Q: How does an antibody grip a surface where greasy side chains sit among charged and polar ones, which are costly to strip of water? The target is a polyketide cyclase from Mycobacteriales, and the binder is an Fv.

Target sequence: MTGPARSAREVVELYNLVVWNECNLELAGELLADNVIRHEVGATHTLTNAQAVQRVADVWRLFDSLHLALRVVIAGQDGEHVAIVYDSTMTTGDGQQTNVASIEVFRVVAGRITEVWNCGYQQGVWN

Starting Fv: VH: QVQLVQSGAEVKKPGASVKVSCKAFGYSFVMNLIHWVRQAPGQGLEWVGWILGLSGKTNYAQKFQGRVTMTRDTSISTAYMELSRLRSDDTAVYYCARYNFLELGSWIWGQGTMVTVSS VL: DIQMTQSPSSVSASVGDRVTIACRASESSNLLVNWYQQRPGKAPQLLIYAESALKSGVPSRFSGSGSGTDFTLTINSLQPEDFATYYCQQDGSDQWTFGGGTKLEIK

The two are predicted to dock like this:
């Protein structure tokens, strides 16, 4: 038996709470598969690991801080799918801030995120 | 639906400045990067820079550093690009384009503003 | 700065033809490459983003592909409305650069 493998839930929690909240790009590279398929309404596209990591870095370049809160986490019985309901606060050095909210579903295979479904982003927080 | 509406055509003399506006309708301005792109007559597209709606943070193409200033007014959802010390080769159509930094493929373009620099 | 070299600069083709336009980045990095169509006197319109994703409402005769430094736009079975100028654009590292454009003209 190999050492402790991360569950799908653990991978998704680390990706959101550590990669995003701490801009941990090294961990992003570990948690994202070689190719990540993003499913948007009406379109599908594939990012390489490096492109998916760069997406985190690019967002962080715009803000001084980013804090994502997971409101709901649902792990599927298949051990691969995890749904989240979340919102995020981004701030700039002058104290201005905005909030985004979304629902995403992740697929995790062999400890790495392989797919993400996103329904779009709304300005605001979940009530 | 989302729209970007730009200010009207301008005619300027060399050495003057021009300020082009880009008003966003039907969308949250603070979540947008507003890019400015220009196109001289018969030429290709040239990126000028961007401004973040929320904070006013900017990033300018090296060619325009020192001559371009981008600002915004969040209360009227409007971005501005000012280009100073105009010369004849600044004659171009100036476009604004918006991008939501979380959504791939979210580009929407304004109609363009013709700026003519002539004696 | 990443430069985008686009070829050919122009192409003459007939309705029903297949056309391929190439774009090469000066460096391999974390590039996302977009493709735009521009008709005379109009703003550019997004066709393809992230190399291969079709913008909503774009006909399926348009396709994009590529990775690393080499990217292509393909138009299958040209229609009269496809005669325009096409641009590639890199959307990485928070700066934009455009290819020089390809003018597609009716033969």
């Amino acid at each position: 038996m190999t050492g402790p493998a991360r569950s799908a839930r653990e991978v998704v929690e680390l990706y959101n709470l550590v990669v995003w909240n701490e801009c941990n790009l090294e961990l992003a590279g570990e948690l994202l598969a070689d190719n990540v398929i993003r499913h948007e309404v009406g379109a599908t596209h594939t990012l390489t690991n490096a492109q998916a990591v760069q997406r985190v870095a690019d967002v962080w370049r715009l803000f001084d801080s980013l804090h994502l809160a997971l409101r709901v986490v649902i792990a599927g019985q298949d051990g691969e799918h995890v749904a989240i309901v979340y919102d995020s606060t981004m701030t700039t050095g002058d104290g201005q801030q905005t909030n985004v909210a979304s629902i995403e579903v992740f697929r995790v295979v062999a400890g790495r995120i392989t797919e993400v479904w996103n329904c779009g982003y709304q300005q605001g927080v979940w009530n | 639906q989302v729209q970007l509406v730009q200010s009207g055509a301008e005619v300027k003399k060399p050495g003057a400045s021009v300020k082009v506006s880009c008003k966003a309708f039907g969308y949250s301005f603070v979540m947008n990067l507003i890019h400015w792109v220009r196109q001289a007559p018969g030429q290709g597209l040239e990126w000028v820079g961007w401004i973040l709606g929320l904070s006013g943070k900017t990033n300018y193409a090296q060619k325009f550093q020192g001559r371009v200033t981008m600002t915004r007014d969040t209360s009227i959802s409007t971005a501005y690009m000012e280009l100073s010390r105009l010369r004849s080769d600044d004659t171009a159509v100036y476009y604004c384009a918006r991008y939501n930094f979380l959504e791939l493929g979210s580009w929407i373009w304004g109609q363009g503003t013709m700026v003519t620099v002539s004696s | 700065d990443i430069q985008m070299t686009q070829s050919p600069s122009s192409v003459s083709a007939s309705v029903g033809d297949r056309v391929t336009i190439a774009c090469r980045a000066s460096e391999s990095s974390n590039l996302l490459v977009n493709w735009y169509q521009q008709r005379p006197g109009k703003a550019p319109q997004l066709l393809i983003y992230a190399e291969s994703a079709l913008k909503s409402g774009v006909p399926s005769r348009f396709s994009g592909s590529g990775s690393g430094t080499d990217f292509t736009l393909t138009i299958n079975s040209l229609q009269p409305e496809d005669f325009a100028t096409y641009y590639c654009q890199q959307d990485g590292s928070d700066q934009w650069t455009f290819g020089g454009g390809t003018k597609l003209e009716i033969k």

A: It has to match the chemistry patch by patch. Every structure here is modelled, and every verdict on binding is a prediction drawn from those models, not a measurement. Binder residues are marked VH or VL and numbered sequentially along each chain; unmarked residues are the target's. Each design is built on and compared with the best so far, called the reference.

Q: VL Ser93, in CDR-L3, only grazes Asp58 and Arg61. Is VL Ser93Leu an upgrade?

A: Yes, a large predicted upgrade, and it becomes the reference. Leucine rests against Asp58, Arg61 and Leu62, probably covering nonpolar parts of this helix that serine cannot reach.

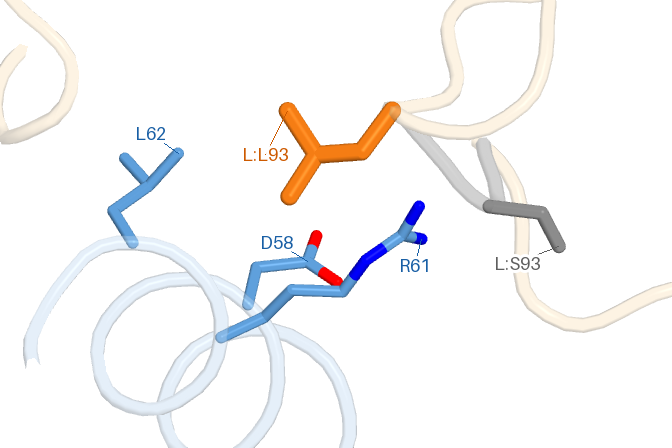
VL Ser93Leu beside Asp58, Arg61 and Leu62, with the old binder overlaid on the new pose: old side chain gray, new orange, target residues blue. Each close-up shows one of several predicted models, with close polar atoms joined by dashes; the discussion ignores those that don't recur across predictions.

Q: VL Leu32 touches Leu47 and Gln51, VL Ala53 touches His45, and VL Leu54 has no steady partner. With VL Leu32Lys, Ala53Gln and Leu54Gln, is binding stronger or weaker?

A: Much weaker, by prediction. VL Lys32 forms a salt bridge with Asp58 and VL Gln53 hydrogen-bonds to the Thr46 backbone, but VL Asn30 leaves Ala50 and Gln54. The polar gains may not repay the lost packing.

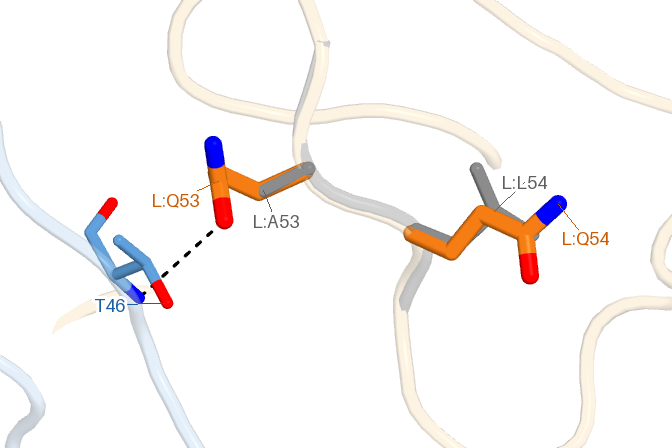
VL Ala53Gln and Leu54Gln with Thr46, the old binder overlaid on the new pose.

Q: VH Trp50, in CDR-H2, lies against Leu62. Were the binder to carry VH Trp50Lys, how would it fare?

A: Likely worse than the reference. Lysine hardly reaches Leu62, and VL Leu93 loses Arg61. A flexible, charged chain is probably a poor cover for that leucine.

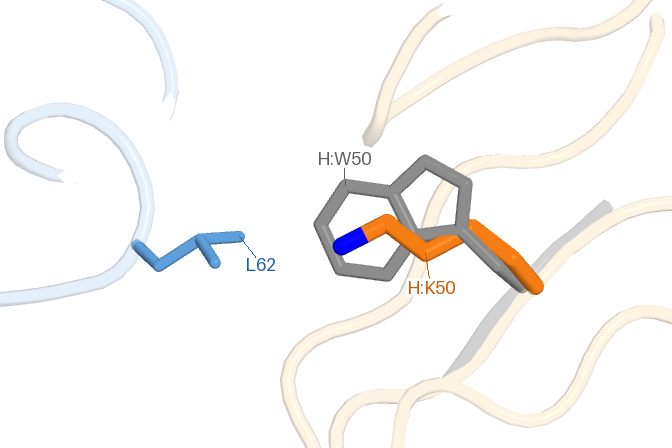
VH Trp50Lys beside Leu62.

Q: VH Leu33, in CDR-H1, also meets Leu62. Could VH Leu33Asp boost binding?

A: No, it is predicted to reduce binding sharply. Aspartate finds no steady partner, VH Trp50 loses Leu62, and VH Lys57 loses its bond to the Arg61 backbone. Although VH Leu52 picks up Leu62, a charge here seems to unsettle the hydrophobic cluster.

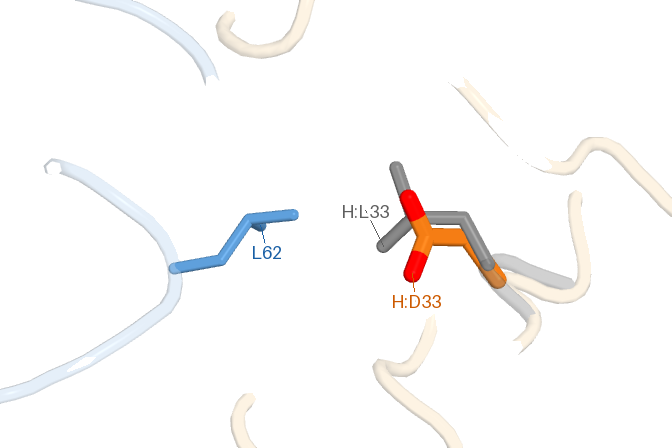
VH Leu33Asp with Leu62.

Q: VH Leu54 contacts Thr92 and Gln96 through Thr98. In CDR-H3, VH Leu102 touches Val100 and Tyr121, while VH Glu103 leans on Tyr121 and bonds to its backbone. Are VH Leu54Gly, Leu102Ile and Glu103Phe together an upgrade?

A: No, a large predicted downgrade. VH Phe103 spreads across Asn118, Gly120 and Tyr121 without the hydrogen bond, VH Ile102 loses Val100, and VH Gly54 merely brushes Gln96. Uncovering the target's strands is a plausible cause, though no mutation is isolated.

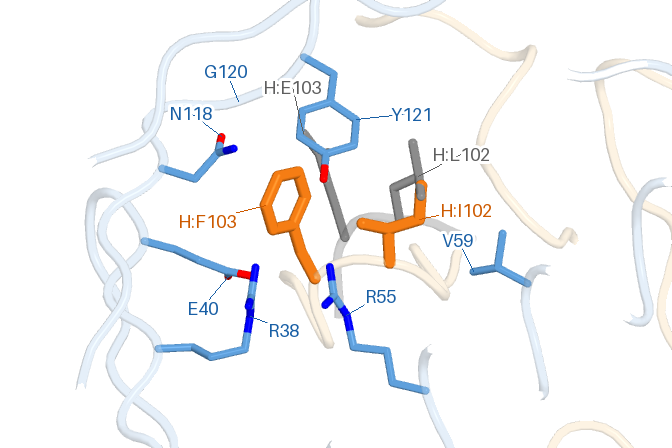
VH Glu103Phe and Leu102Ile near Asn118, Gly120 and Tyr121.

Q: VH Leu52 touches Phe63, and framework residue VL Tyr49 touches His45. Which word fits binding with VH Leu52Phe and VL Tyr49Thr: stronger or weaker?

A: Stronger in the model, so this becomes the reference. VH Phe52 spans Leu62 and Phe63, while VL Thr49 hydrogen-bonds to His45. VH Leu104 gains Leu47, though VH Leu33 loses Leu62. The ring may fill the hydrophobic patch better, but either mutation could be responsible.

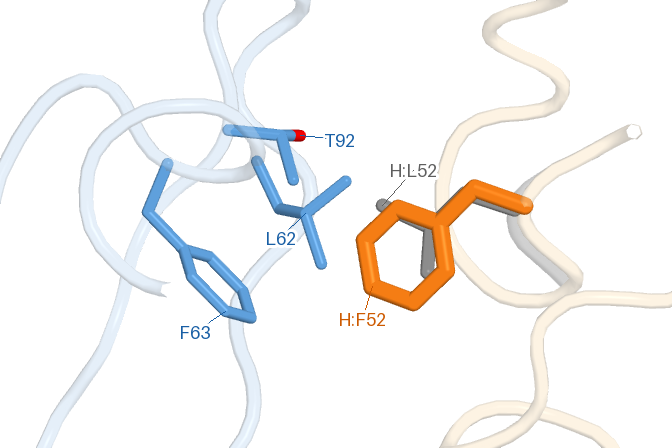
VH Leu52Phe with Leu62, Phe63 and Thr92.

Q: VH Trp107 has no steady contact, the VL Leu31 backbone bonds to Gln51, and VL Thr49 bonds to His45. How would a binder with VH Trp107Ile, VL Leu31Ala and VL Thr49Tyr fare?

A: Likely better than the reference, which it replaces. The restored tyrosine touches and hydrogen-bonds to Glu40, VL Ala31 skims Gln51, and VH Ile107 stays off the target. VH Leu33 regains Leu62 and VL Leu32 meets Leu47, so part of the benefit may be indirect.

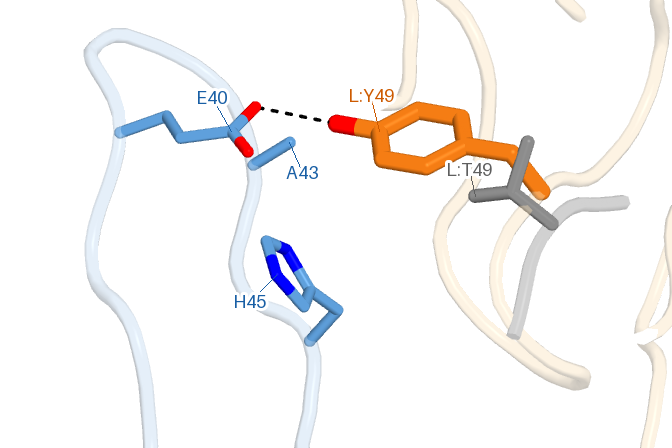
VL Thr49Tyr with Glu40, Ala43 and His45.

Q: VL Asn30 sits against Ala50 and Gln54, while VL Lys55 has no lasting contact. Could VL Asn30Asp with Lys55Ala boost binding?

A: No, predicted binding stays level, and the reference stands. VL Asp30 keeps only Ala50 and VL Ala55 remains unengaged, suggesting that the Gln54 contact matters little.

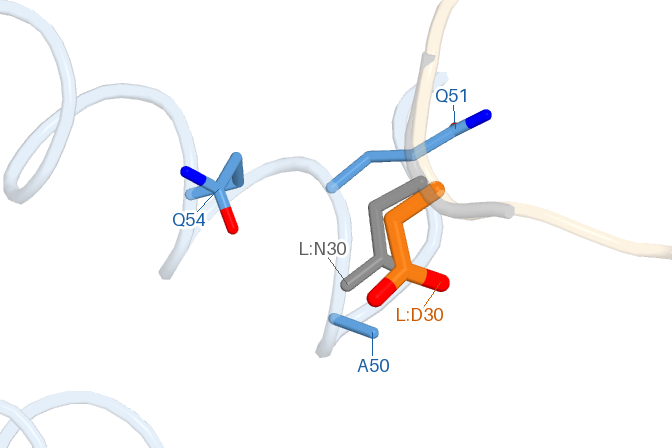
VL Asn30Asp near Ala50, Gln51 and Gln54.

Q: VH Leu33 meets Leu62, VH Leu102 meets Val100 and Tyr121, and VH Glu103 meets Tyr121. Is combining VH Leu33Phe, Leu102Met and Glu103Ile an upgrade?

A: No, a predicted downgrade. VH Phe33 holds Leu62 and the other two hold Tyr121, but VH Met102 misses Val100 and VH Trp50 loses Leu62. All three newcomers are hydrophobic, so shape may be the trouble.

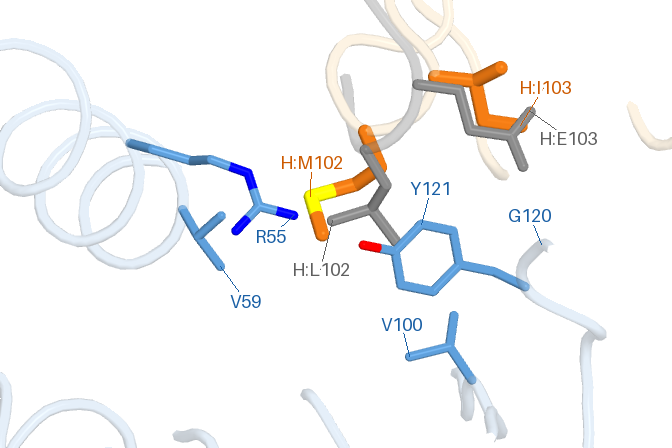
VH Leu102Met and Glu103Ile near Val100, Gly120 and Tyr121.

Q: VH Lys57 hydrogen-bonds to the Arg61 backbone. Does VH Lys57Arg make binding stronger or weaker?

A: Neither; it is predicted to be about equal. Arginine makes the same bond, and VH Leu54 adds Gln97. Either long, basic donor apparently serves.

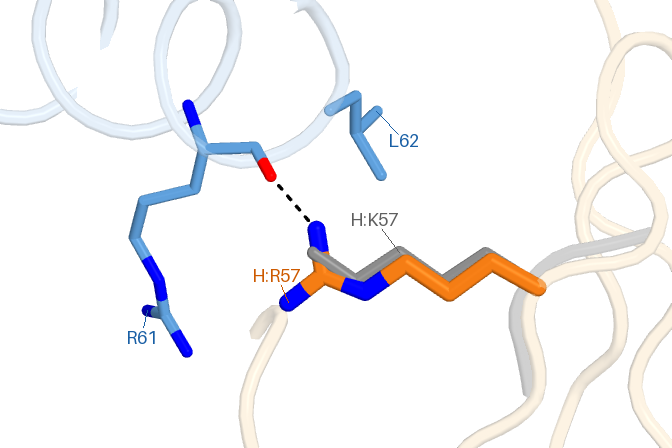
VH Lys57Arg beside Arg61 and Leu62.

Q: VH Leu104 and VL Ala53 both touch His45, and VL Tyr49 bonds to Glu40. Were the binder to carry VH Leu104Thr, VL Tyr49Asn and VL Ala53Ser, how would it do?

A: Likely on par with the reference. VH Thr104 hydrogen-bonds to Glu40 and His45, and VL Ser53 to His45 and the Thr44 backbone, while VL Asn49 scarcely meets His45. The new bonds may only offset the lost tyrosine contact and the cost of shedding water.

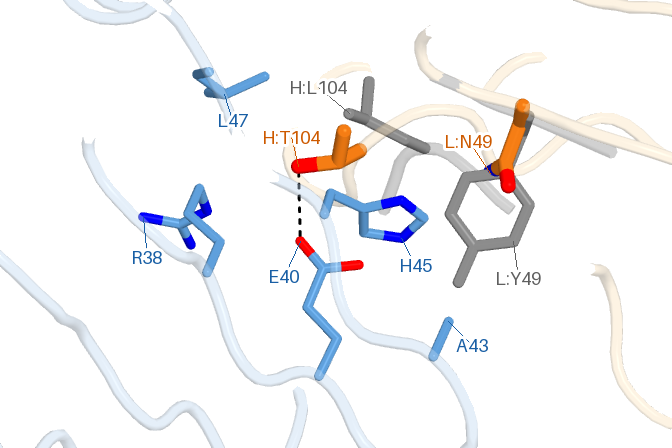
VH Leu104Thr and VL Tyr49Asn around Glu40, His45 and Leu47.

Q: VH Phe101 nestles against Val59, Leu62 and Phe63, and VH Leu104 against His45. Could VH Phe101Met with Leu104Thr tighten binding?

A: No, binding is expected to stay level. Methionine trades Phe63 for Asp58, threonine keeps His45, and VL Ala31 and VL Glu51 gain bonds to Gln51. A flexible hydrophobe seems an adequate substitute for the ring in this pairing.

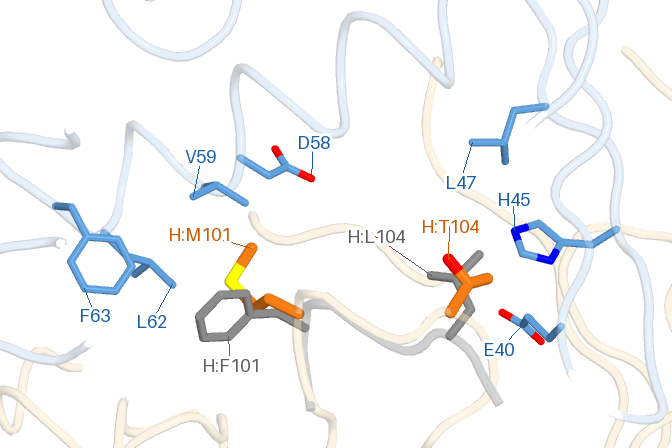
VH Phe101Met and Leu104Thr with His45, Asp58, Val59, Leu62 and Phe63.

Q: VL Ala50 and VL Ala53 lie against His45, and VL Asp94 forms a salt bridge with Arg61. Do VL Ala50Gly, Ala53Ile and Asp94Asn make an upgrade?

A: No, a steep predicted downgrade. The VL Gly50 backbone bonds to His45 and VL Ile53 touches it, but VL Asn94 offers Arg61 only a neutral hydrogen bond. VH Glu103 also loses Tyr121, and VL Leu32 loses Leu47. The missing charge pair is a suspect, as is the reshaped CDR-L2.

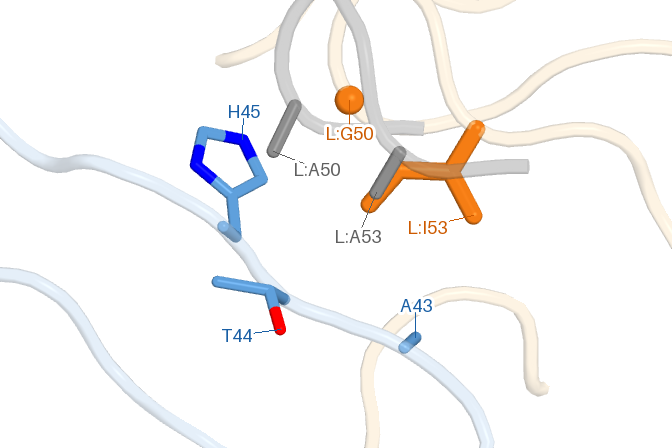
VL Ala53Ile and Ala50Gly beside Ala43, Thr44 and His45.

Q: VH Glu103 rests on Tyr121. For VH Glu103Ile alone, which is it: stronger or weaker?

A: Neither; computed binding is about equal. Isoleucine also rests on Tyr121, so the charge appears dispensable. That points toward VH Leu33Phe, VH Leu102Met or the combination as the cause of their earlier downgrade.

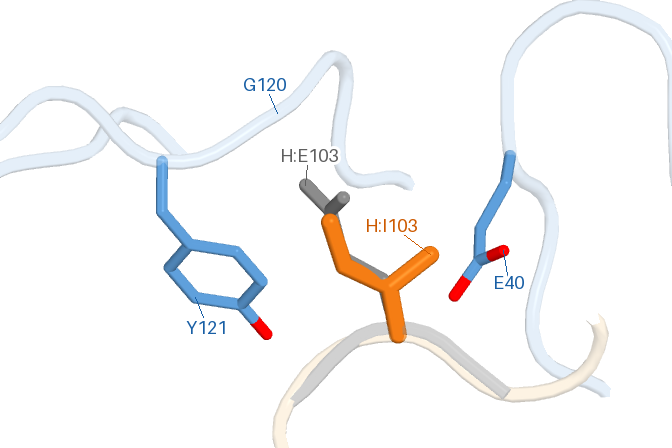
VH Glu103Ile with Glu40, Gly120 and Tyr121.

Q: VL Ala53 touches His45, VL Leu93 covers Asp58 and Arg61, and VL Asp94 pairs with Arg61. How would the binder fare with VL Ala53His, Leu93Arg and Asp94Trp?

A: Likely far worse than the reference. VL His53 bonds to the Thr44 and Thr46 backbones and VL Trp94 contacts Asp58 and Leu62, but the salt bridge is gone. VL Arg93, despite a backbone bond to Arg61, brings a positive charge close to it. Swapping attraction for repulsion probably contributes.

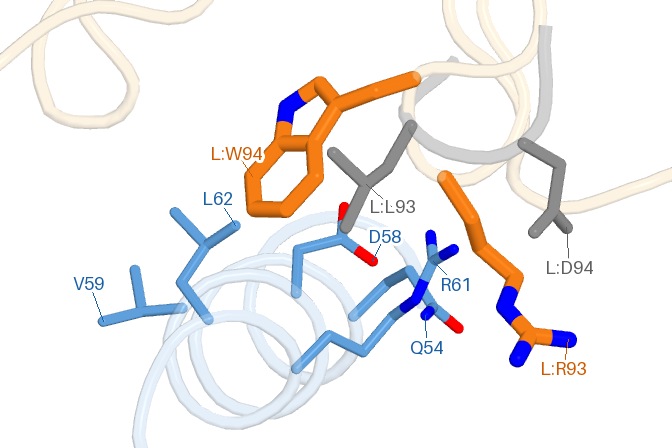
VL Leu93Arg and Asp94Trp around Asp58, Arg61 and Leu62.

Q: VH Leu104 contacts His45, and VL Tyr49 bonds to Glu40. Could VH Leu104Ile with VL Tyr49Phe boost binding?

A: No, modelled binding stays level. Lacking the hydroxyl, VL Phe49 gives up Glu40 and settles against Ala43 and His45, while VH Ile104 reaches His45 and Leu47. Added packing may balance the lost bond.

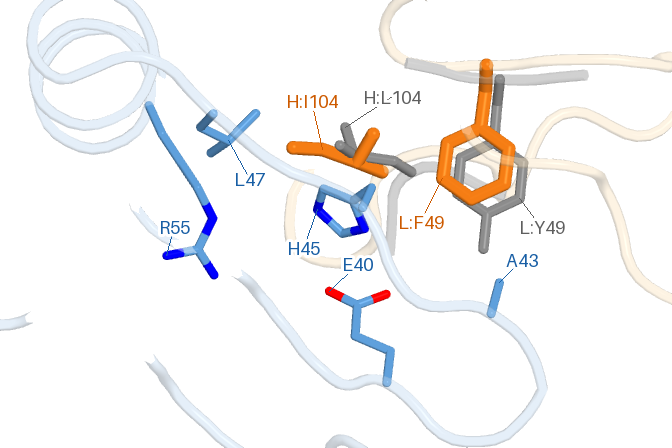
VH Leu104Ile and VL Tyr49Phe near Glu40, Ala43, His45 and Leu47.

Q: Which design ranks best overall?

A: The one carrying VH Leu52Phe, VH Trp107Ile, VL Leu31Ala and VL Ser93Leu. It is predicted to bind far better than the start, and its interface is modelled with confidence.

Its sequence: VH: QVQLVQSGAEVKKPGASVKVSCKAFGYSFVMNLIHWVRQAPGQGLEWVGWIFGLSGKTNYAQKFQGRVTMTRDTSISTAYMELSRLRSDDTAVYYCARYNFLELGSIIWGQGTMVTVSS VL: DIQMTQSPSSVSASVGDRVTIACRASESSNALVNWYQQRPGKAPQLLIYAESALKSGVPSRFSGSGSGTDFTLTINSLQPEDFATYYCQQDGLDQWTFGGGTKLEIK

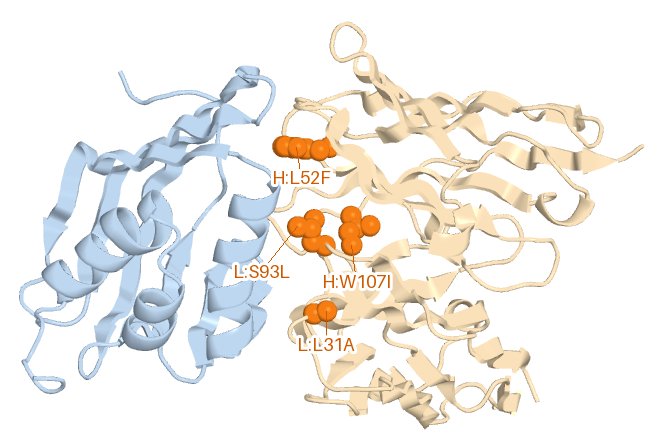
The whole final complex, with the target pale blue, the binder pale orange and side chains that differ from the start as orange spheres.

Q: What does this target want from a binder?

A: The predictions favor hydrophobic cover around Leu62 and Phe63, supplied by VH Leu33, VH Trp50, VH Phe52 and a large nonpolar residue at VH 101. Beside Arg61, they favor leucine at VL 93, the clearest single gain, an acid at VL 94, and lysine or arginine at VH 57. Leucines at VH 54 and VH 102 appear worth keeping against the strands, as does VL Leu32 near Leu47, though that evidence, like that for VL 94, comes from combined mutations.

There is more latitude at VH 103, VH 104 and VL 49, where both polar and nonpolar side chains appear tolerated. The predictions argue against charges in the Leu62 cluster, a positive side chain facing Arg61's charge, and giving up packing in the hope that extra polar bonds will more than repay it.